Side-chain changes in a nanobody designed against a bacterial ferredoxin

Target, bacterial ferredoxin: MTVSTKKKDSEKTFQVKVIEHQNPNNPKVLSVLEGTTILEAMQENAIHLQHNCGGVCACSTCHVIIKEGMENLPEMTDEEEEQLDEAVGLTLTSRLGCQCKIYGDITVVIPDQSIYLGH

Starting nanobody, numbered sequentially like the target: QVQLVESGGGLVQAGGSLRLSCAASGSSSSMKRWGWYRQAPGKQRDFLAVIFSSGHTAYADSVKGRFTISRDNAKNTAYLQMNSLKVEDTAVYYCAAIPRGAYGKSYWGQGTQVTVSS

The predicted pose of the binder on its target:
Amino acid sequence: MTVSTKKKDSEKTFQVKVIEHQNPNNPKVLSVLEGTTILEAMQENAIHLQHNCGGVCACSTCHVIIKEGMENLPEMTDEEEEQLDEAVGLTLTSRLGCQCKIYGDITVVIPDQSIYLGH
Amino acid sequence: QVQLVESGGGLVQAGGSLRLSCAASGSSSSMKRWGWYRQAPGKQRDFLAVIFSSGHTAYADSVKGRFTISRDNAKNTAYLQMNSLKVEDTAVYYCAAIPRGAYGKSYWGQGTQVTVSS
């Protein structure tokens, strides 16, 4: 069976290197379409990224850390910054994955999400 | 074009304290975030602390309770108060900032050496 077309002739893709908390020495490298959010990219590639609010910027569970390529993501809004106050493991380059449309190559770290899965 | 200049580094005995400063010039815009990192010889640059424009802070576990990040928006300056210093805190310390309206671009200082003697 033919594999579905990965992109149109005019569509741009970018490399997304994903470092997961449970496998930090085995990063995954994804090819994603321009304008895809980090959350969407994880879902499309079967990488777990928590999103308790469904990706509408109403929680902090889709917290990611940008190691490279922060300039390839949109400007952080005040709403995103406010929601990030509740995230665990914040750094200078912490973002919400649902708010980060990808416009260039990035390296992203998914932090420990185990606190979101239990009571 | 933002330039960051660290100051306050130097030699200190274990158990002592230092206060690092980081002043931004070249922009009147407030900083969305300030951060401090450090790099020991042969190691990767490690995150230490971040402060958001809201005043919210977060710290790496290795420095939590000993280091305090703060900011003075009127002076466009951030600080790192380092208490109970240990020999393993010896490193080059870097400040970083993301200006408001910079589309996530980070600016970095040149670094200041902190040496903790036993």

Every structure and outcome described here was computed rather than measured.

1. Gly35Glu altered a CDR1 glycine of the starting design, the first incumbent, that only grazed the target's Leu92. The predicted result was a severe impairment. No reliable pose was found for the complex. Glycine has no side chain, so the change may have forced both bulk and an unpaired charge into a tight space beside a hydrophobic leucine.

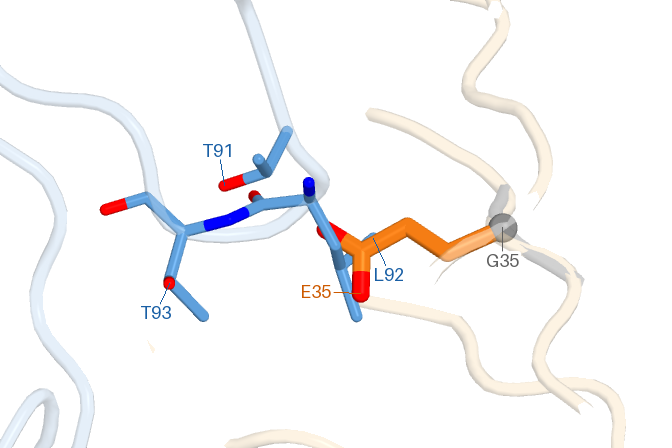
Gly35Glu beside target Thr91, Leu92 and Thr93, with the old residue in gray, the new one in orange and the target's residues in blue. Here and below, any dashes link polar atoms that lie close in one sampled model; only those that persist from model to model count as bonds in the text.

2. This mutant combined Val50Arg and Ser54Asn in CDR2 with Tyr103Met in CDR3. Val50 had rested against the target's Leu90, Thr91 and Leu92, Ser54 had brushed its Asp85, and Tyr103 had lain against its Glu75 and made a backbone hydrogen bond to it. The effect on predicted binding, judged against the incumbent, was a large reduction. The model could not place the nanobody with confidence. A long, charged arginine seemed ill suited to the largely nonpolar patch around Val50, although the three changes could not be separated.

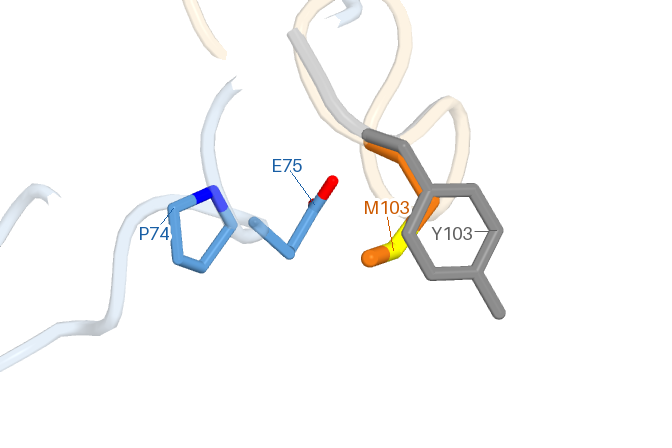
Tyr103Met with target Pro74 and Glu75.

3. Arg33Lys in CDR1 accompanied Val50Tyr and Tyr103His. Arg33 had formed a salt bridge with the target's Glu81, hydrogen-bonded to the backbone of its Leu92 and Ser94, and packed against its Met76 and Leu92. Val50 had met the target's Leu90 to Leu92 loop, and Tyr103 its Glu75. Upon these changes, the complex was predicted to form far less readily. No dependable pose emerged. Lysine keeps the charge but lacks the branched guanidinium group that lets arginine serve several partners at once. That loss or crowding by Tyr50 could have been responsible.

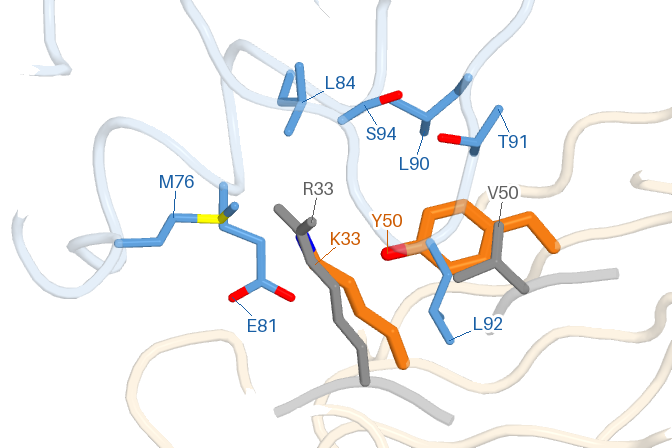
Arg33Lys and Val50Tyr among target Met76, Glu81, Leu90, Leu92 and Ser94.

4. Gly35Tyr placed an aromatic ring where the nanobody's glycine had scarcely reached the target's Leu92. The prediction was a major impairment. The binding geometry was left unresolved. Since an uncharged residue fared as poorly as glutamate had, lack of room was a likelier common explanation than charge.

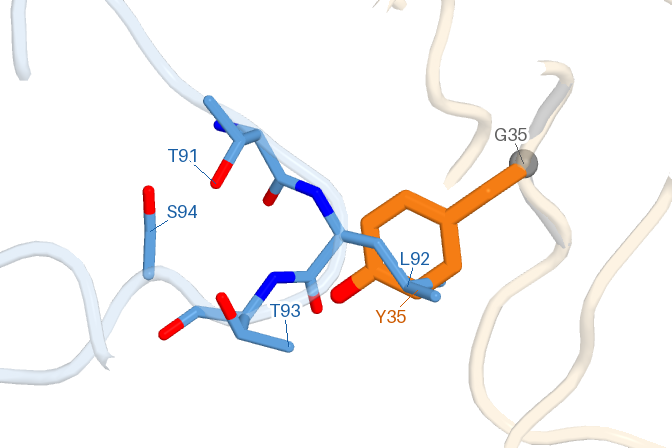
Gly35Tyr near target residues Thr91 to Ser94.

5. Arg33Lys was joined by Trp34Tyr in CDR1 and Gly104Phe in CDR3. Arg33 had linked the target's Glu81 to its backbone at Leu92 and Ser94. Trp34 had made only glancing contact with target Leu92, and the backbone of Gly104 had hydrogen-bonded to target Glu75. The computed effect on binding was a steep reduction relative to the incumbent. No credible complex was obtained. Disruption of the arginine's network was again plausible, but so was difficulty in fitting a phenyl ring into the CDR3 loop.

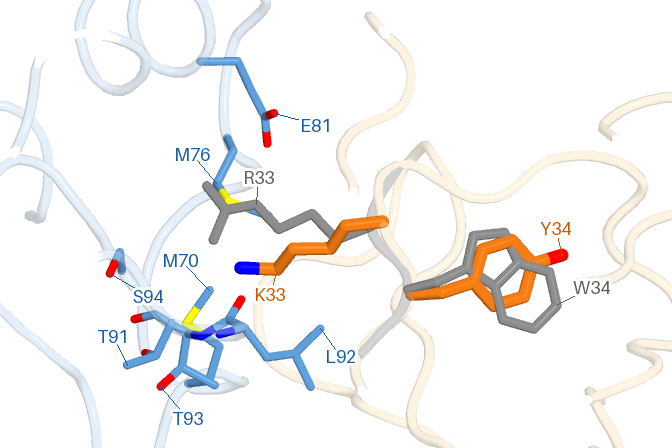
Arg33Lys and Trp34Tyr with target Met76, Glu81, Leu92 and Ser94.

6. Here Arg33Lys came with Phe52Tyr in CDR2 and Ser106Asn in CDR3. Arg33 had been the salt-bridge partner of the target's Glu81, Phe52 had leaned on its Glu81 and Leu90, and Ser106 had skimmed its Leu92 and Thr93. With these changes, the modelled complex formed much less readily. Its pose was uncertain. Lys33 had now appeared with different companions and the same result each time, which suggested that positive charge alone was insufficient there, though it was never tested singly.

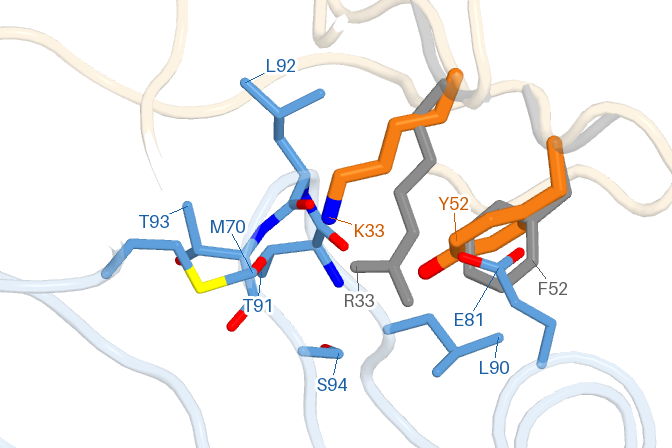
Arg33Lys and Phe52Tyr with target Glu81, Leu90, Leu92 and Ser94.

7. Trp34Phe shrank a CDR1 aromatic residue that had only marginal contact with the target's Leu92. In the prediction this was a probable wash, and the incumbent was retained. Phe34 touched Leu92 just as lightly. Position 34 apparently contributed little directly to the interface, and a smaller hydrophobic ring could stand in for the indole.

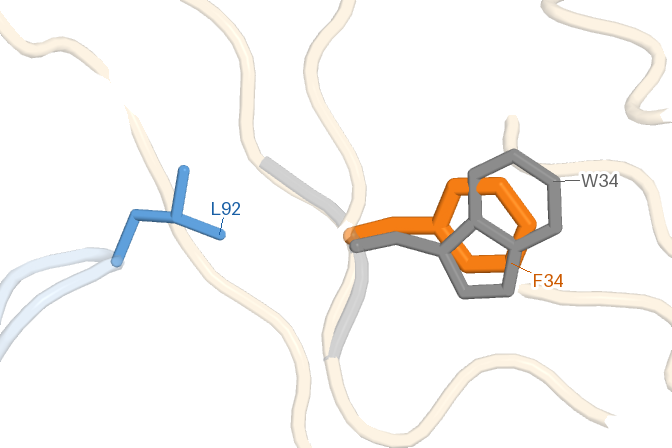
Trp34Phe beside target Leu92.

8. Lys32Asn, Phe52Arg and Ile98Val changed one residue in each CDR. Lys32 had hydrogen-bonded to the backbone of the target's Met76 and packed against its Met76 and Glu81. Phe52 had covered target Glu81 and Leu90, and Ile98 target Met76 and Leu92. Judged against the incumbent, expected binding was sharply reduced. The mutant had no trustworthy pose. It had lost a positive charge near acidic residues, gained one beside a leucine and shortened a hydrophobic side chain, any of which might have mattered.

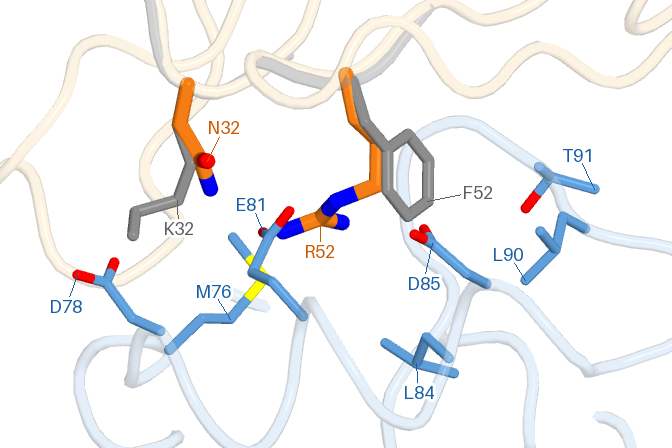
Phe52Arg and Lys32Asn with target Met76, Asp78, Glu81 and Leu90.

9. Val50Ile added a single carbon to the CDR2 residue seated on the target's Leu90, Thr91 and Leu92. Upon this change, the complex was predicted to form far less readily. Ile50 still met Leu90 and Thr91 but no longer packed against Leu92. Because the hydrophobic character was preserved, the likely problem was shape. A site too snug for isoleucine would also be expected to exclude the arginine and tyrosine tried earlier.

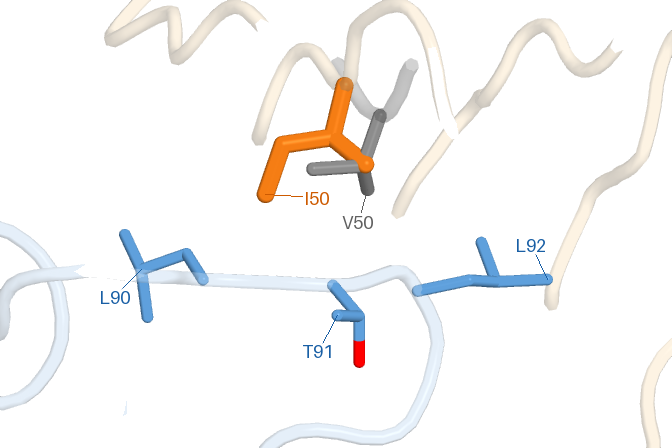
Val50Ile against target Leu90, Thr91 and Leu92.

10. Lys32Arg exchanged one basic CDR1 residue for another. The lysine had lain along the target's Met76 and Glu81 and hydrogen-bonded to the Met76 backbone. The predicted result was an improvement, and this mutant became the incumbent. Arg32 kept those contacts and added salt bridges to the target's Glu75 and Asp78, while the nanobody's Phe52 gained packing against target Leu84. The longer reach and broader charged group of arginine probably let it engage carboxylates that lysine had missed.

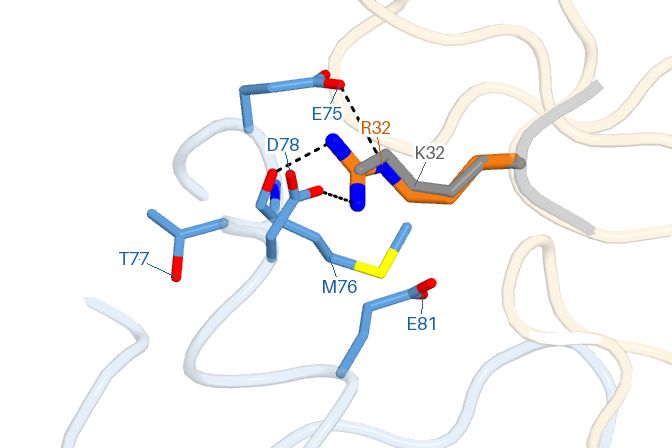
Lys32Arg with target Glu75, Met76, Asp78 and Glu81.

11. Phe52Leu and His56Gly in CDR2 were combined with Tyr103Lys on the Arg32 incumbent. Phe52 had contacted the target's Glu81, Leu84 and Leu90. His56 had packed against target Asp85 and hydrogen-bonded to its backbone, and Tyr103 had provided packing and a backbone hydrogen bond at target Glu75. The effect on predicted binding was about neutral, so the changes were not kept. Leu52 retained both leucine contacts but lost Glu81. Gly56 and Lys103 gave up their predecessors' packing, yet their backbones hydrogen-bonded to Asp85 and Glu75, respectively. New hydrogen bonds from the nanobody's Ser53 and Ser54 to Glu81 may have offset the losses.

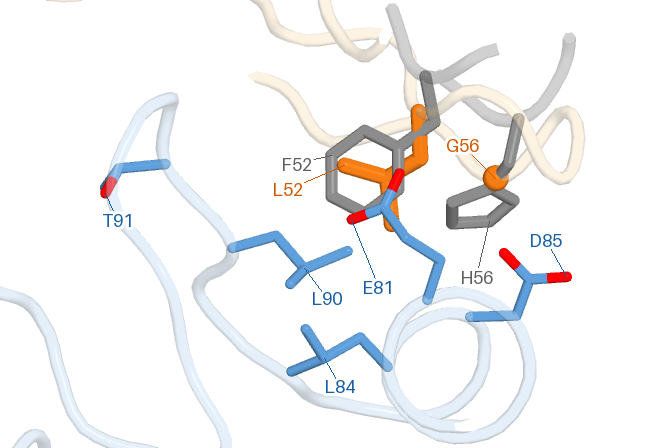
Phe52Leu and His56Gly with target Glu81, Leu84, Asp85 and Leu90.

12. This mutant carried Arg33Asn, Phe52Ile and, in CDR3, Gly101Glu. Arg33 had held the target's Glu81 and its backbone at Leu92 and Ser94. Phe52 had rested on target Glu81, Leu84 and Leu90, and the Gly101 backbone had hydrogen-bonded to target Glu75. With these changes, the computed complex formed much less readily. No convincing pose was found. Asparagine is too short to reproduce the arginine's network and cannot form a salt bridge, and Glu101 brought a negative charge toward an acidic surface. The share of each change remained unknown.

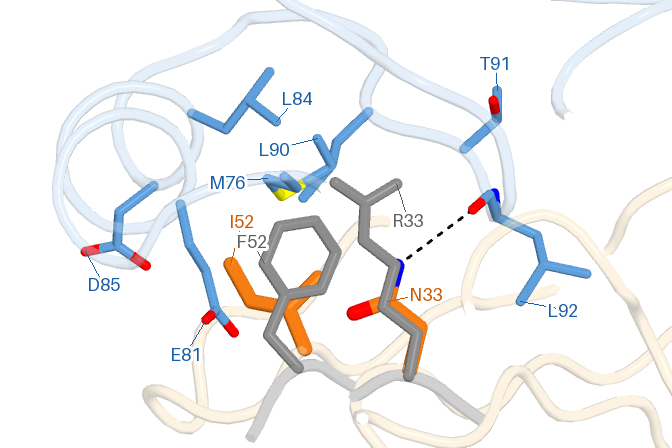
Arg33Asn and Phe52Ile with target Glu81, Leu84, Leu90 and Leu92.

13. Arg32Tyr replaced the CDR1 arginine that bridged the target's Glu75 and Asp78 and also contacted its Met76 and Glu81. The modelled outcome was an impairment, and Arg32 was kept. Tyr32 preserved the packing and backbone hydrogen bond at Met76 but lost both salt bridges and the Glu81 contact. The nanobody's Ser54 gained a hydrogen bond to target Asp85, evidently too little to compensate. A neutral ring could apparently occupy the site, but the surrounding acids favored a cation.

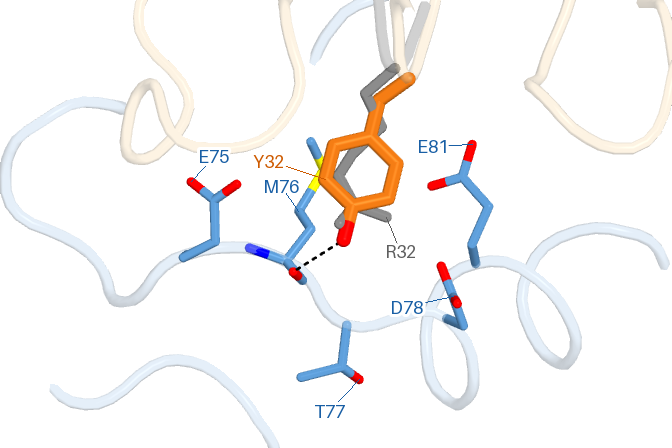
Arg32Tyr with target Glu75, Met76, Asp78 and Glu81.

14. Gly35Ile, Val50Met and Phe52Arg all altered residues near the target's Leu90 to Leu92 loop. Gly35 had just reached Leu92, Val50 had spanned all three residues, and Phe52 had touched Leu90 along with target Glu81 and Leu84. Compared with the incumbent, predicted binding was greatly reduced. The nanobody could not be positioned reliably. The result was consistent with crowding at positions 35 and 50 and with a poor match between Arg52 and the leucines, without singling out one cause.

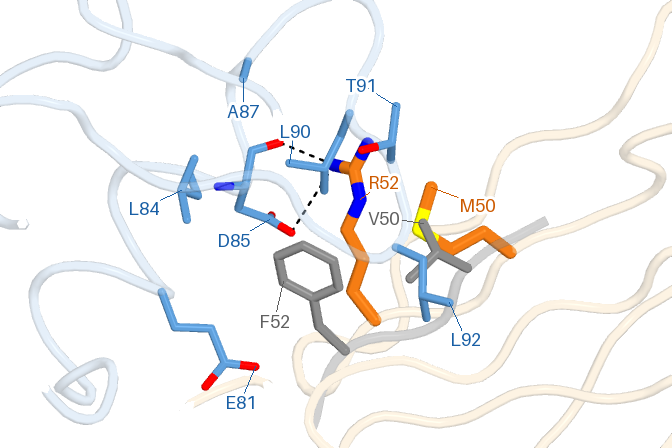
Phe52Arg and Val50Met with target Glu81, Leu84, Leu90 and Leu92.

15. Val50Tyr was combined with Ile98Ala and Ser106Ala in CDR3. Val50 had fitted against the target's Leu90 to Leu92, Ile98 had packed on its Met76 and Leu92, and Ser106 had lightly touched its Leu92 and Thr93. Upon these changes, the complex was expected to form far less readily. Its arrangement remained undetermined. Tyrosine may have overfilled one side of the site around Leu92 while Ala98 left a gap on another.

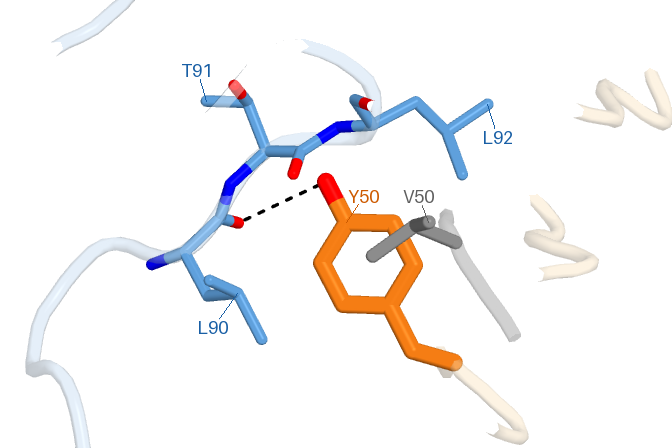
Val50Tyr against target Leu90, Thr91 and Leu92.

16. Ser54Thr in CDR2 was combined with Ala102Pro and Gly104Pro in CDR3. In the incumbent, Ser54 had grazed the target's Asp85, the Ala102 backbone had hydrogen-bonded to its Glu75, and Gly104 had only brushed its Met70, Glu75 and Met76. The prediction was an improvement, and all three changes were adopted. Thr54 packed against target Glu81 and Glu82 and hydrogen-bonded to Asp85, and the nanobody's Ser53 gained a backbone hydrogen bond to Glu81. Pro104 settled against target Met70 and Pro74. Pro102 was left with only faint contact with Glu75, which also lost its interactions with the nanobody's Tyr103 and its salt bridge to Arg32. The new contacts, perhaps aided by a stiffer CDR3, presumably outweighed these losses, but no one change could be credited.

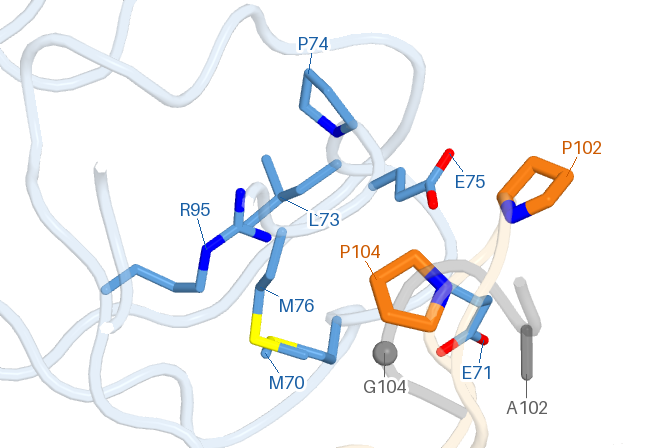
Gly104Pro and Ala102Pro with target Met70, Pro74, Glu75 and Met76.

The best design overall carried Lys32Arg, Ser54Thr, Ala102Pro and Gly104Pro. Its interface was modelled with confidence, and its predicted binding was far better than that of the starting nanobody.

Final sequence: QVQLVESGGGLVQAGGSLRLSCAASGSSSSMRRWGWYRQAPGKQRDFLAVIFSTGHTAYADSVKGRFTISRDNAKNTAYLQMNSLKVEDTAVYYCAAIPRGPYPKSYWGQGTQVTVSS

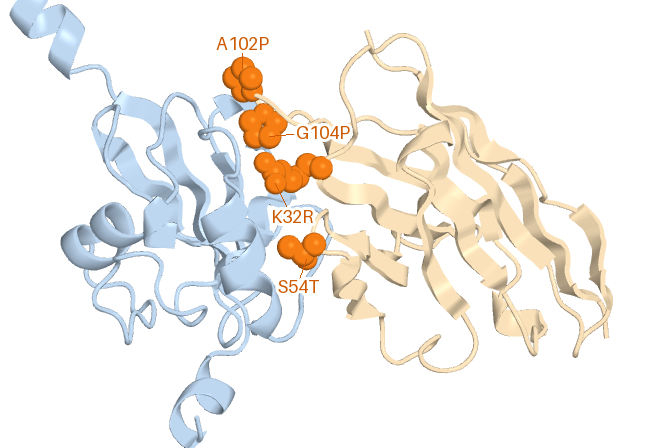
The whole final complex, with the target in pale blue, the nanobody in pale orange and the side chains that differ from the start as orange spheres.

The predictions favored a binder that met this target's acidic residues with arginines and its leucines with closely fitted hydrophobic groups. Nanobody Arg32 and Arg100 paired with target Asp78, while Arg33 tied target Glu81 to the backbone of Leu92 and Ser94. Arginine outperformed lysine and tyrosine at position 32, and every mutant lacking Arg33 fared badly, although each had other changes too.

Nanobody Tyr37, Phe47, Val50, Phe52, Ala58 and Ile98 covered the target's Leu90 to Leu92 loop and the nearby Met76 and Leu84. Here the models preferred glycine at 35, valine at 50, isoleucine at 98 and a nonpolar residue at 52, where leucine was tolerated in one combination. At the edges, they favored Thr54 against the target's acidic helix together with Pro102 and Pro104 in CDR3, even at the cost of several contacts with target Glu75. They argued against added bulk at positions 35 and 50 and, less conclusively, against replacing Arg33, shortening Ile98 or placing charges against the leucines.